# Nanobody substitutions against a Clostridiales bacterium anti-sigma factor antagonist

Target, the anti-sigma factor antagonist (possibly a single domain of it): MQKTTMRALCIALEGELDHHNTEAIRQQLDRAIARSRGNLILDFAQVTLMDSSGIGLLIGRYKKLKEKGMRLFVKNVNPYVDKLFRMSGLYSIIEKIS

Starting nanobody, numbered sequentially along the chain: QVQLVESGGGLVQVGGSLRLSCVVSGSAFNAFISGWYRQAPGKRREMVADIFQTGEKFYAGSVKGRFTISRDNAKKTSYLQMNNVKPEDTGVYYCRLLSLTEYWGQGTQVTVSS

In silico complex, binder last:
Amino acid sequence: MQKTTMRALCIALEGELDHHNTEAIRQQLDRAIARSRGNLILDFAQVTLMDSSGIGLLIGRYKKLKEKGMRLFVKNVNPYVDKLFRMSGLYSIIEKIS
Amino acid sequence: QVQLVESGGGLVQVGGSLRLSCVVSGSAFNAFISGWYRQAPGKRREMVADIFQTGEKFYAGSVKGRFTISRDNAKKTSYLQMNNVKPEDTGVYYCRLLSLTEYWGQGTQVTVSS
């Protein structure tokens, strides 16, 4: 099947991306990626906290999107989350947009 | 092919010290986070310490001031220095490498005796 990158899908995340709730968020994102015909934009405006479980969540979604030839973008990243992404080196595989 | 091998576990007296090592074979230069986790009998596996790609370190509250995570990139080895150990530190300690694939070691037993 030939894949068409027509329109990015934007999903707003909220609350804490930690070991308590990343499974539910993972399932939501996996369903969205399975139906997507374009890149994924994750909106972090309402994200308050993140740990290494959240980093793992993003890595896994990057891999799934890459399999479909699609890219993962993040926006509205607060200074705390931005520092976490820089400290982990995650910007080597995801892209921040304004 | 990435393999993680822990060593340094064993029996240690309360208040004593122990140093765990995790040697990574294969390429580990793409790791986003390296860490140590532990599991006591009848309990869930818990984070002990993480070291991020930039060297920033995070610790569980129960080990702050007593344990130190470090790494030697030339030797592809991470370390957990355990000082002033307590009975509640008893458990199986696993190293974890979070890269594009998540890798775990087989574990090394630490037993704290009085």
């Amino acid at each position: 099947m030939q894949k068409t990158t027509m329109r990015a899908l934007c999903i707003a995340l909220e609350g804490e991306l930690d070991h308590h709730n990343t499974e539910a968020i993972r399932q939501q994102l996996d369903r969205a990626i399975a139906r997507s015909r374009g890149n994924l934009i994750l909106d972090f405006a309402q994200v308050t906290l993140m740990d290494s479980s959240g980093i793992g969540l993003l890595i896994g979604r990057y891999k799934k999107l890459k399999e479909k030839g699609m890219r993962l973008f993040v926006k509205n990243v607060n200074p705390y989350v931005d520092k976490l992404f820089r400290m982990s080196g995650l910007y080597s595989i995801i892209e921040k947009i304004s | 092919q990435v393999q993680l091998v822990e060593s340094g576990g064993g029996l240690v007296q309360v208040g004593g010290s122990l140093r765990l090592s995790c040697v990574v074979s294969g390429s580990a230069f793409n790791a986003f986070i390296s860490g140590w986790y532990r599991q006591a009998p009848g309990k869930r596996r818990e984070m002990v310490a993480d070291i991020f790609q930039t060297g920033e370190k995070f610790y569980a509250g129960s080990v702050k001031g007593r344990f130190t995570i470090s790494r030697d990139n030339a030797k592809k080895t991470s370390y957990l220095q355990m000082n002033n150990v307590k009975p509640e530190d008893t458990g199986v300690y696993y190293c974890r490498l979070l890269s594009l694939t998540e890798y775990w070691g087989q574990g090394t037993q630490v037993t704290v005796s009085s």

All structures described here, and all gains, losses and neutral effects, were computed rather than measured.

## 1. T54W

The model output for T54W was severely impaired binding relative to the starting design. In the binder's CDR2, Thr54 had rested against target Met87, forming a backbone-to-backbone hydrogen bond and a further bond to that residue's backbone. The tryptophan design could not be placed reliably on the target. A bulky indole probably did not fit where the two main chains ran so close, and the starting design remained the running best.

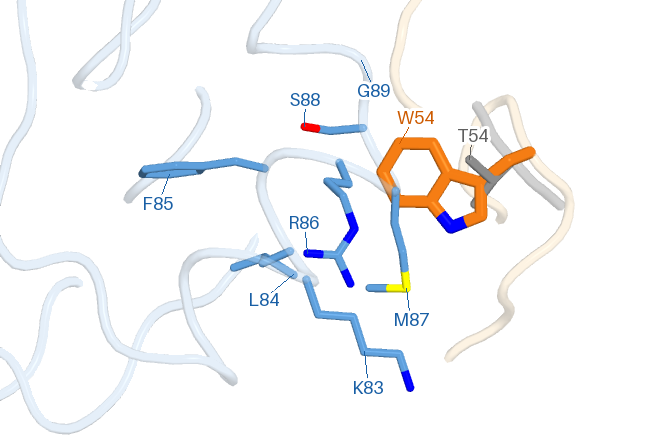
T54W overlaid on the earlier pose near target Met87 and Ser88, with the old side chain gray, the new one orange and target residues blue. Each close-up shows one of several predicted models, with close polar atoms joined by dashes; a bond that most other predictions lack is treated as absent in the text.

## 2. F52K+L100F

Here F52K+L100F sharply lowered predicted binding. Binder Phe52, in CDR2, had covered target Leu84, Met87 and Ser88, while Leu100, in CDR3, had lain against target Tyr62 and Ile93. No dependable binding mode emerged. A charged lysine seemed ill suited to the largely nonpolar patch under position 52, although its effect could not be separated from that of the larger residue at 100. Neither substitution was kept.

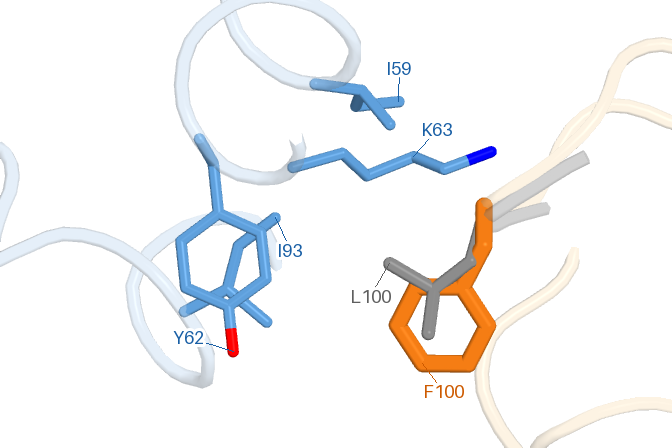
L100F overlaid on the earlier pose, with target Ile59, Tyr62, Lys63 and Ile93.

## 3. F52E+T54L+F58Y+S99M

Applied to this binder, F52E+T54L+F58Y+S99M was predicted to be highly detrimental. Binder Phe52, Thr54 and Phe58 had all met target Met87, whereas Ser99 in CDR3 had only grazed target Ile59. The new complex was too uncertain to interpret. Burying a carboxylate beside methionine and leucine was a plausible cost, but any of the four substitutions could have contributed, and all were discarded.

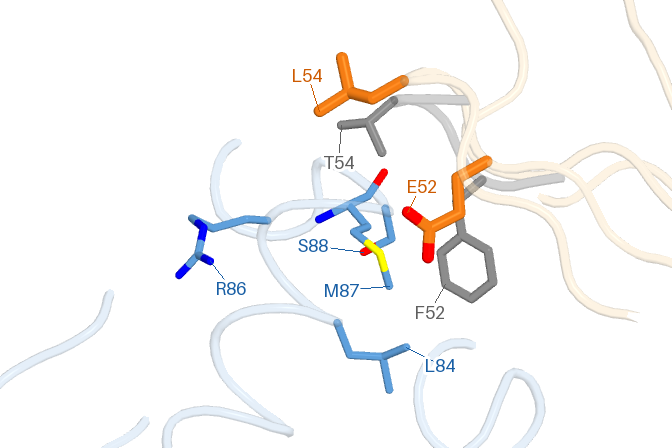
F52E and T54L overlaid on the earlier pose, near target Leu84, Met87 and Ser88.

## 4. L98I

When L98I was assessed, the binder was predicted to underperform the running best. Leu98 in CDR3 had nestled against Ile55, Gly56 and Ile59 of a target helix, where the glycine left room for a close approach. With isoleucine, the model settled on no reliable arrangement. The two residues are equal in size and similarly hydrophobic, so isoleucine's branching nearer the backbone probably spoiled the fit. Leu98 stayed.

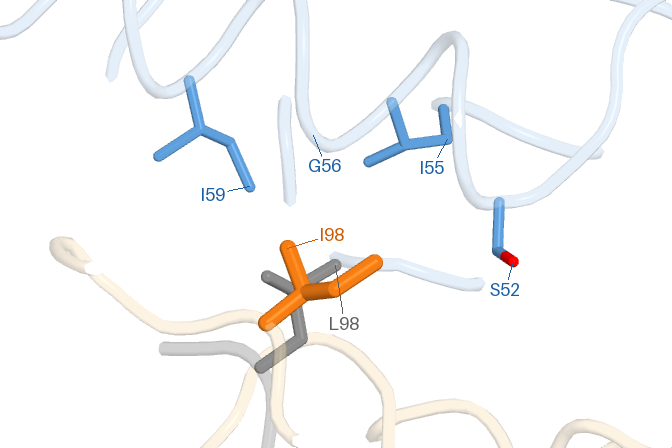
L98I beside target Ile55, Gly56 and Ile59.

## 5. L100M+T101D

For L100M+T101D, the model indicated greatly improved binding. Binder Met100 preserved leucine's contacts with target Tyr62 and Ile93 and its backbone hydrogen bond to target Lys63, and it also lay against that lysine. Next to it in CDR3, Thr101 had scarcely reached Lys63, but Asp101 formed a salt bridge with it. Charge pairing and closer packing were both plausible sources of the gain. This design became the running best.

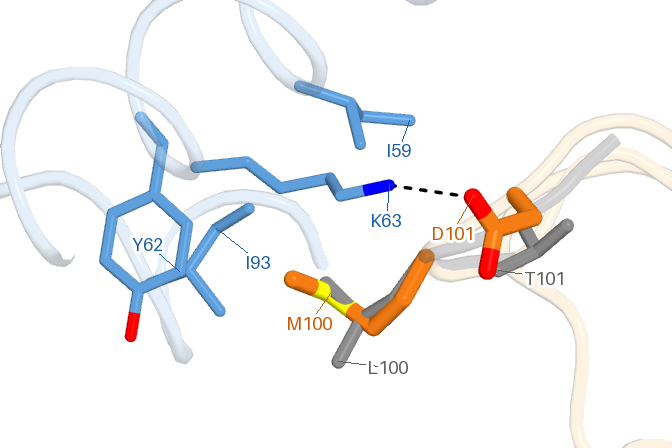
L100M and T101D with target Tyr62, Lys63 and Ile93.

## 6. F52Y

F52Y raised computed binding. Binder Tyr52 covered target Leu84, Met87 and Ser88 just as phenylalanine had, keeping an aromatic ring on this helical patch. The added hydroxyl made no identified hydrogen bond to the target, so the contacts did not explain the improvement. Tyr52 was carried forward in the new running best.

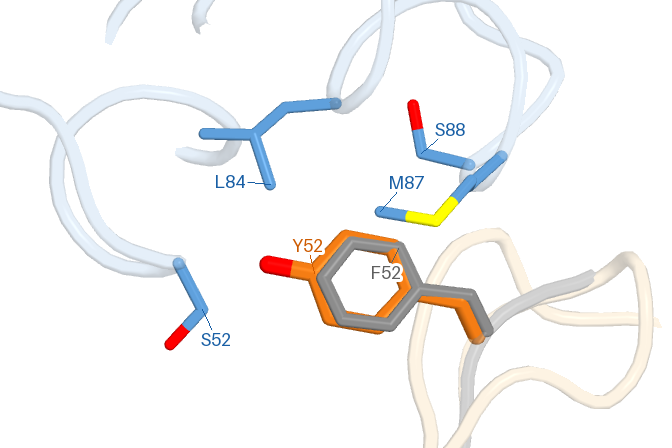
F52Y against target Leu84, Met87 and Ser88.

## 7. F32Y+Y52L+F58D+D101P

The combination F32Y+Y52L+F58D+D101P was predicted to be very harmful to binding. Binder Phe32, in CDR1, had occupied a mostly hydrophobic site formed by target Ile59, Ser88, Gly89, Leu90 and Ile93. The substitutions added a hydroxyl there, removed two aromatic rings that had met target Met87, and eliminated the charge paired with target Lys63. No credible complex was obtained, and the loss could not be assigned to any one change. The design was set aside.

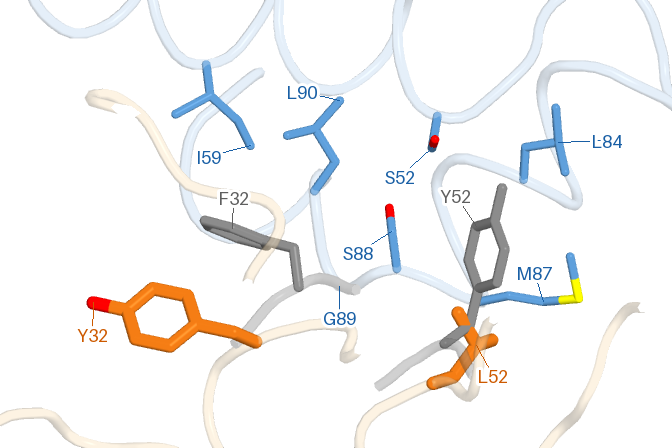
F32Y and Y52L overlaid on the earlier pose, among target Ile59, Leu84, Met87, Ser88 and Leu90.

## 8. A31P+Q53R+T54N+F58I

With A31P+Q53R+T54N+F58I, the binder outperformed the running best in the prediction. Its Pro31, like the alanine before it in CDR1, had no persistent contact with the target. In CDR2, Arg53 and Asn54 retained the main-chain hydrogen bonds to target Met87, and Arg53 still leaned on target Ser88. Asn54 lacked threonine's additional bond, and Ile58 only brushed Met87.

The contacts had thus thinned slightly and did not account for the gain. An effect on loop shape, perhaps from the rigid proline, was possible but untested. All four substitutions entered the running best.

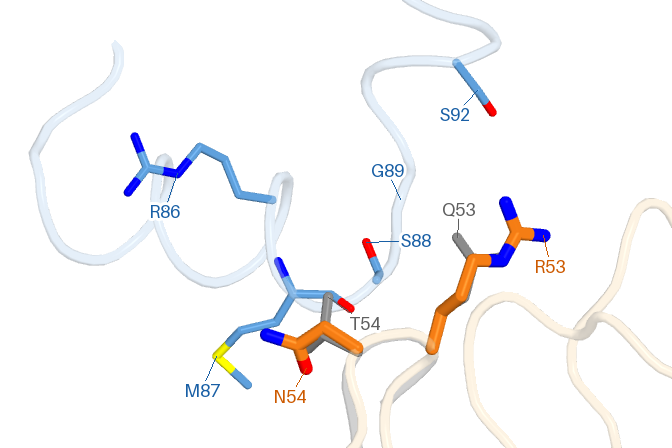
Q53R and T54N alongside target Met87, Ser88 and Gly89.

## 9. M100L

The model output for M100L was essentially unaltered binding. The restored binder leucine kept the contact with target Tyr62 and the backbone hydrogen bond to Lys63, but no longer packed against Lys63 or Ile93. Methionine's wider reach apparently mattered little, which pointed to binder Asp101 as the likelier source of the gain in design 5. The running best retained Met100.

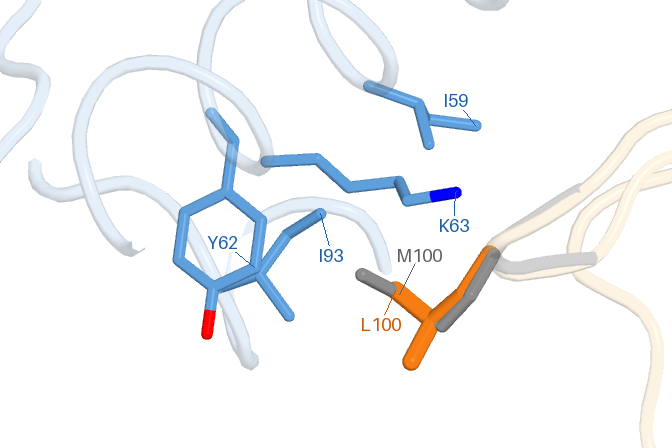
M100L near target Tyr62, Lys63 and Ile93.

## 10. Y52D

Here Y52D cut predicted binding steeply. A short, charged aspartate replaced the binder ring that had covered target Leu84, Met87 and Ser88, and the binder could no longer be positioned with confidence. The likely reasons were lost nonpolar contact and the cost of stripping water from an unpaired carboxylate. This single substitution also supported the suspicion that charge at 52 had hurt designs 2 and 3. Tyr52 was retained.

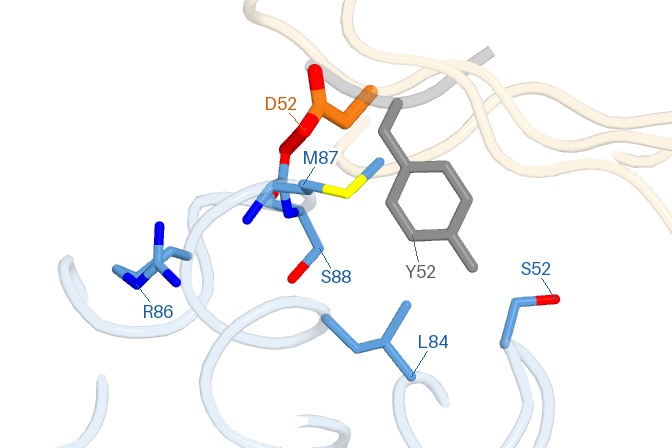
Y52D beside target Leu84, Met87 and Ser88.

## 11. N54S

Applied to the running best, N54S was predicted to be about neutral. Binder Ser54 kept the packing and main-chain hydrogen bond with target Met87, and regained the extra bond to its backbone once made by threonine. That bond brought no evident benefit, suggesting that the position chiefly needed a compact side chain that let the backbones pair. Asn54 stayed in place.

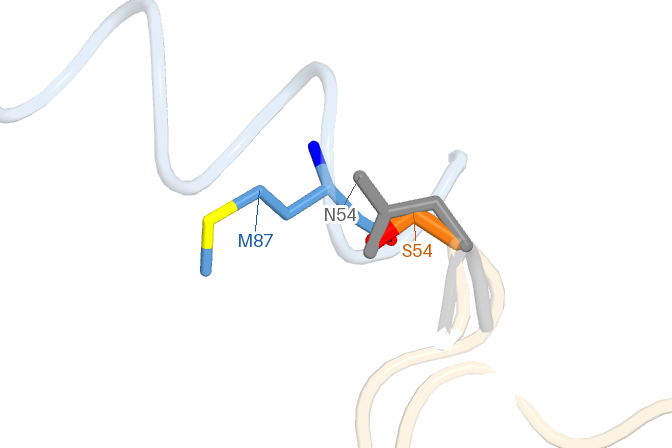
N54S next to target Met87.

## 12. D50Q+M100W

On assessment of D50Q+M100W, predicted binding fell below that of the running best. Binder Asp50, in CDR2, had been in marginal contact with target Ser52, and Gln50 hydrogen-bonded to it. Binder Trp100 reproduced methionine's contacts with target Tyr62, Lys63 and Ile93. The contacts therefore offered no explanation. Crowding by the indole or loss of the charge at 50 might have been responsible, and both substitutions were dropped.

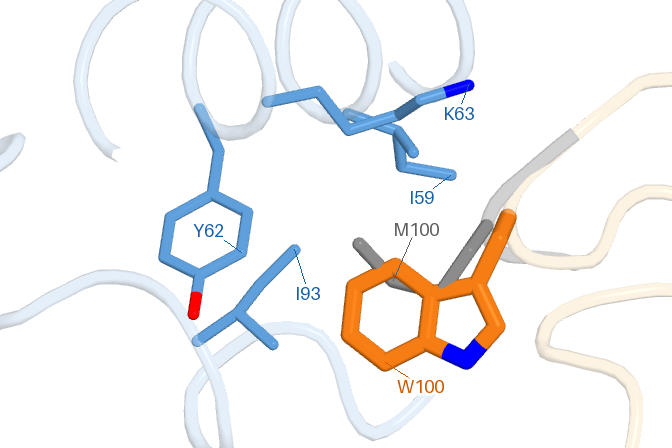
M100W with target Tyr62, Lys63 and Ile93.

## 13. I33F

For I33F, the model reported much weaker binding. Binder Phe33, in CDR1, touched target Ser52 and Ile55 as isoleucine had, so the contacts alone did not reveal the cause. The larger, flat ring may have fitted poorly against the helix or disturbed neighboring binder side chains. As at position 98, hydrophobic character alone appeared insufficient, and Ile33 was kept.

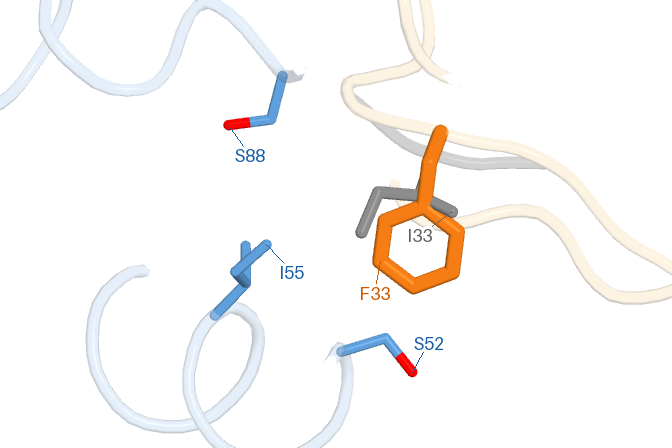
I33F facing target Ser52 and Ile55.

## 14. F32R+Y52W+N54D+I58L

F32R+Y52W+N54D+I58L greatly reduced computed binding. Binder Arg32 hydrogen-bonded to target Ser92 and to the backbone of Ser88 and Gly89, but lost phenylalanine's packing against Gly89, Leu90 and Ile93. Binder Trp52 spread onto target Ser52 and Ile55, while Asp54 and Leu58 behaved much like their predecessors. The binder's unchanged Arg96 gained a bond to the backbone of target Ser52.

The new polar bonds may have been poor compensation for hydrophobic burial at 32, though no substitution was isolated. The running best was unchanged.

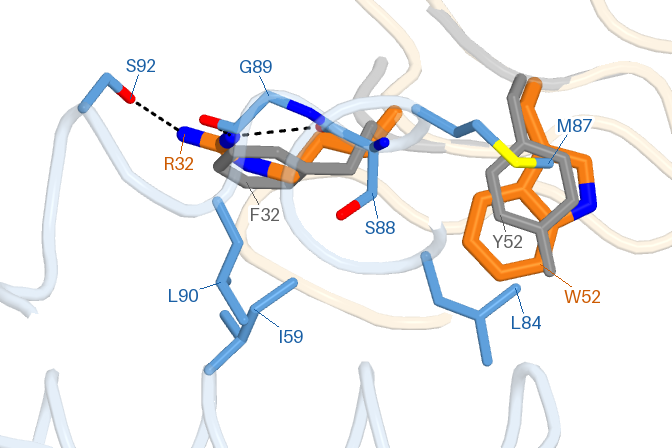
F32R and Y52W among target Ile59, Leu84, Met87, Ser88, Gly89, Leu90 and Ser92.

## 15. I33V+Y52K+R96Y+S99R

In this binder, I33V+Y52K+R96Y+S99R was predicted to be strongly detrimental. The substitutions shortened the side chain meeting target Ile55, replaced the CDR3 arginine bonded to target Ser52, and placed positive charges by target Met87 and Ile59. The binding mode was left unresolved. The result matched the other designs with a charge at binder position 52, without proving that lysine was the cause, and none of the changes was adopted.

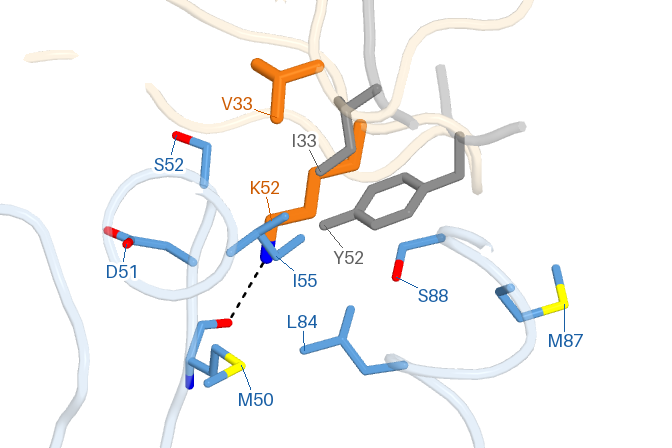
Y52K and I33V overlaid on the earlier pose, near target Ser52, Ile55, Leu84 and Met87.

## 16. R96G+D101T

Assessed with R96G+D101T, the binder was predicted to fall far short of the running best. Its Arg96 had hydrogen-bonded to target Ser52, and its Asp101 had paired with target Lys63. Neither replacement held a lasting contact, and the binder shifted on the target. These two polar links may have helped to orient CDR3 along the helix, although their separate contributions were not resolved. Both original residues were kept.

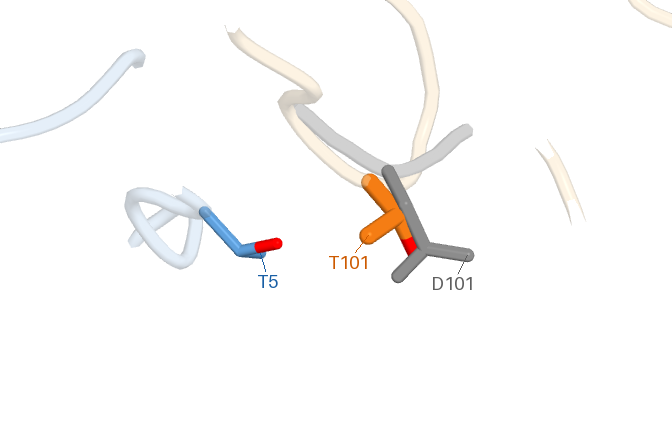
D101T, with the earlier binder overlaid on the new pose and target Thr5 drawn.

## 17. R96Y

The model output for R96Y was impaired binding. Binder Tyr96 still hydrogen-bonded to target Ser52, but the bond from the binder's framework Tyr37 to the same serine disappeared. A rigid ring may have disturbed a polar arrangement that the flexible arginine allowed. Arg96 was retained.

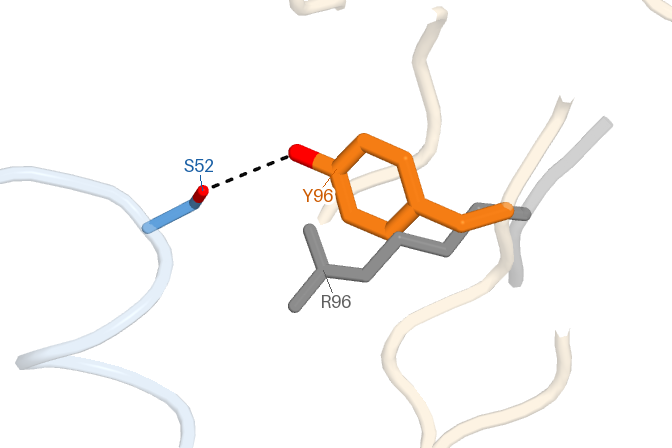
R96Y beside target Ser52.

## The final design

The best design overall was design 8, which carried A31P+F52Y+Q53R+T54N+F58I+L100M+T101D relative to the start. It was predicted to bind far better than the starting nanobody, with a confidently modelled interface.

Final sequence: QVQLVESGGGLVQVGGSLRLSCVVSGSAFNPFISGWYRQAPGKRREMVADIYRNGEKIYAGSVKGRFTISRDNAKKTSYLQMNNVKPEDTGVYYCRLLSMDEYWGQGTQVTVSS

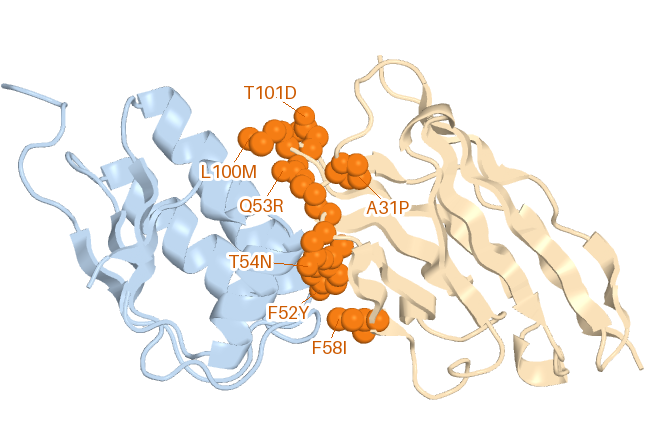
The final complex, with the target pale blue, the binder pale orange and side chains differing from the start as orange spheres.

## What the target wanted from a binder

The predictions favored well-fitted, uncharged side chains on the target's nonpolar helical surface. Binder position 52 did best with an aromatic ring, preferably tyrosine, over target Leu84, Met87 and Ser88. Ile33 by target Ile55 and Leu98 over target Gly56 appeared sensitive to shape. Phe32 sat between target Ile59, Leu90 and Ile93, though it was never varied alone. At binder position 100, methionine and leucine served about equally against target Tyr62.

Among polar contacts, the predictions favored binder Asp101 opposite target Lys63, and Arg96 with Tyr37 at target Ser52. Binder positions 53 and 54 paired through their backbones with target Met87, and a compact polar residue such as asparagine or serine suited 54.

The changes to avoid, by these predictions, were charge at binder position 52, tryptophan at 54, phenylalanine at 33, isoleucine at 98 and tyrosine at 96. Extra hydrogen bonds did not reliably improve predicted binding, least of all in a design that also gave up hydrophobic packing.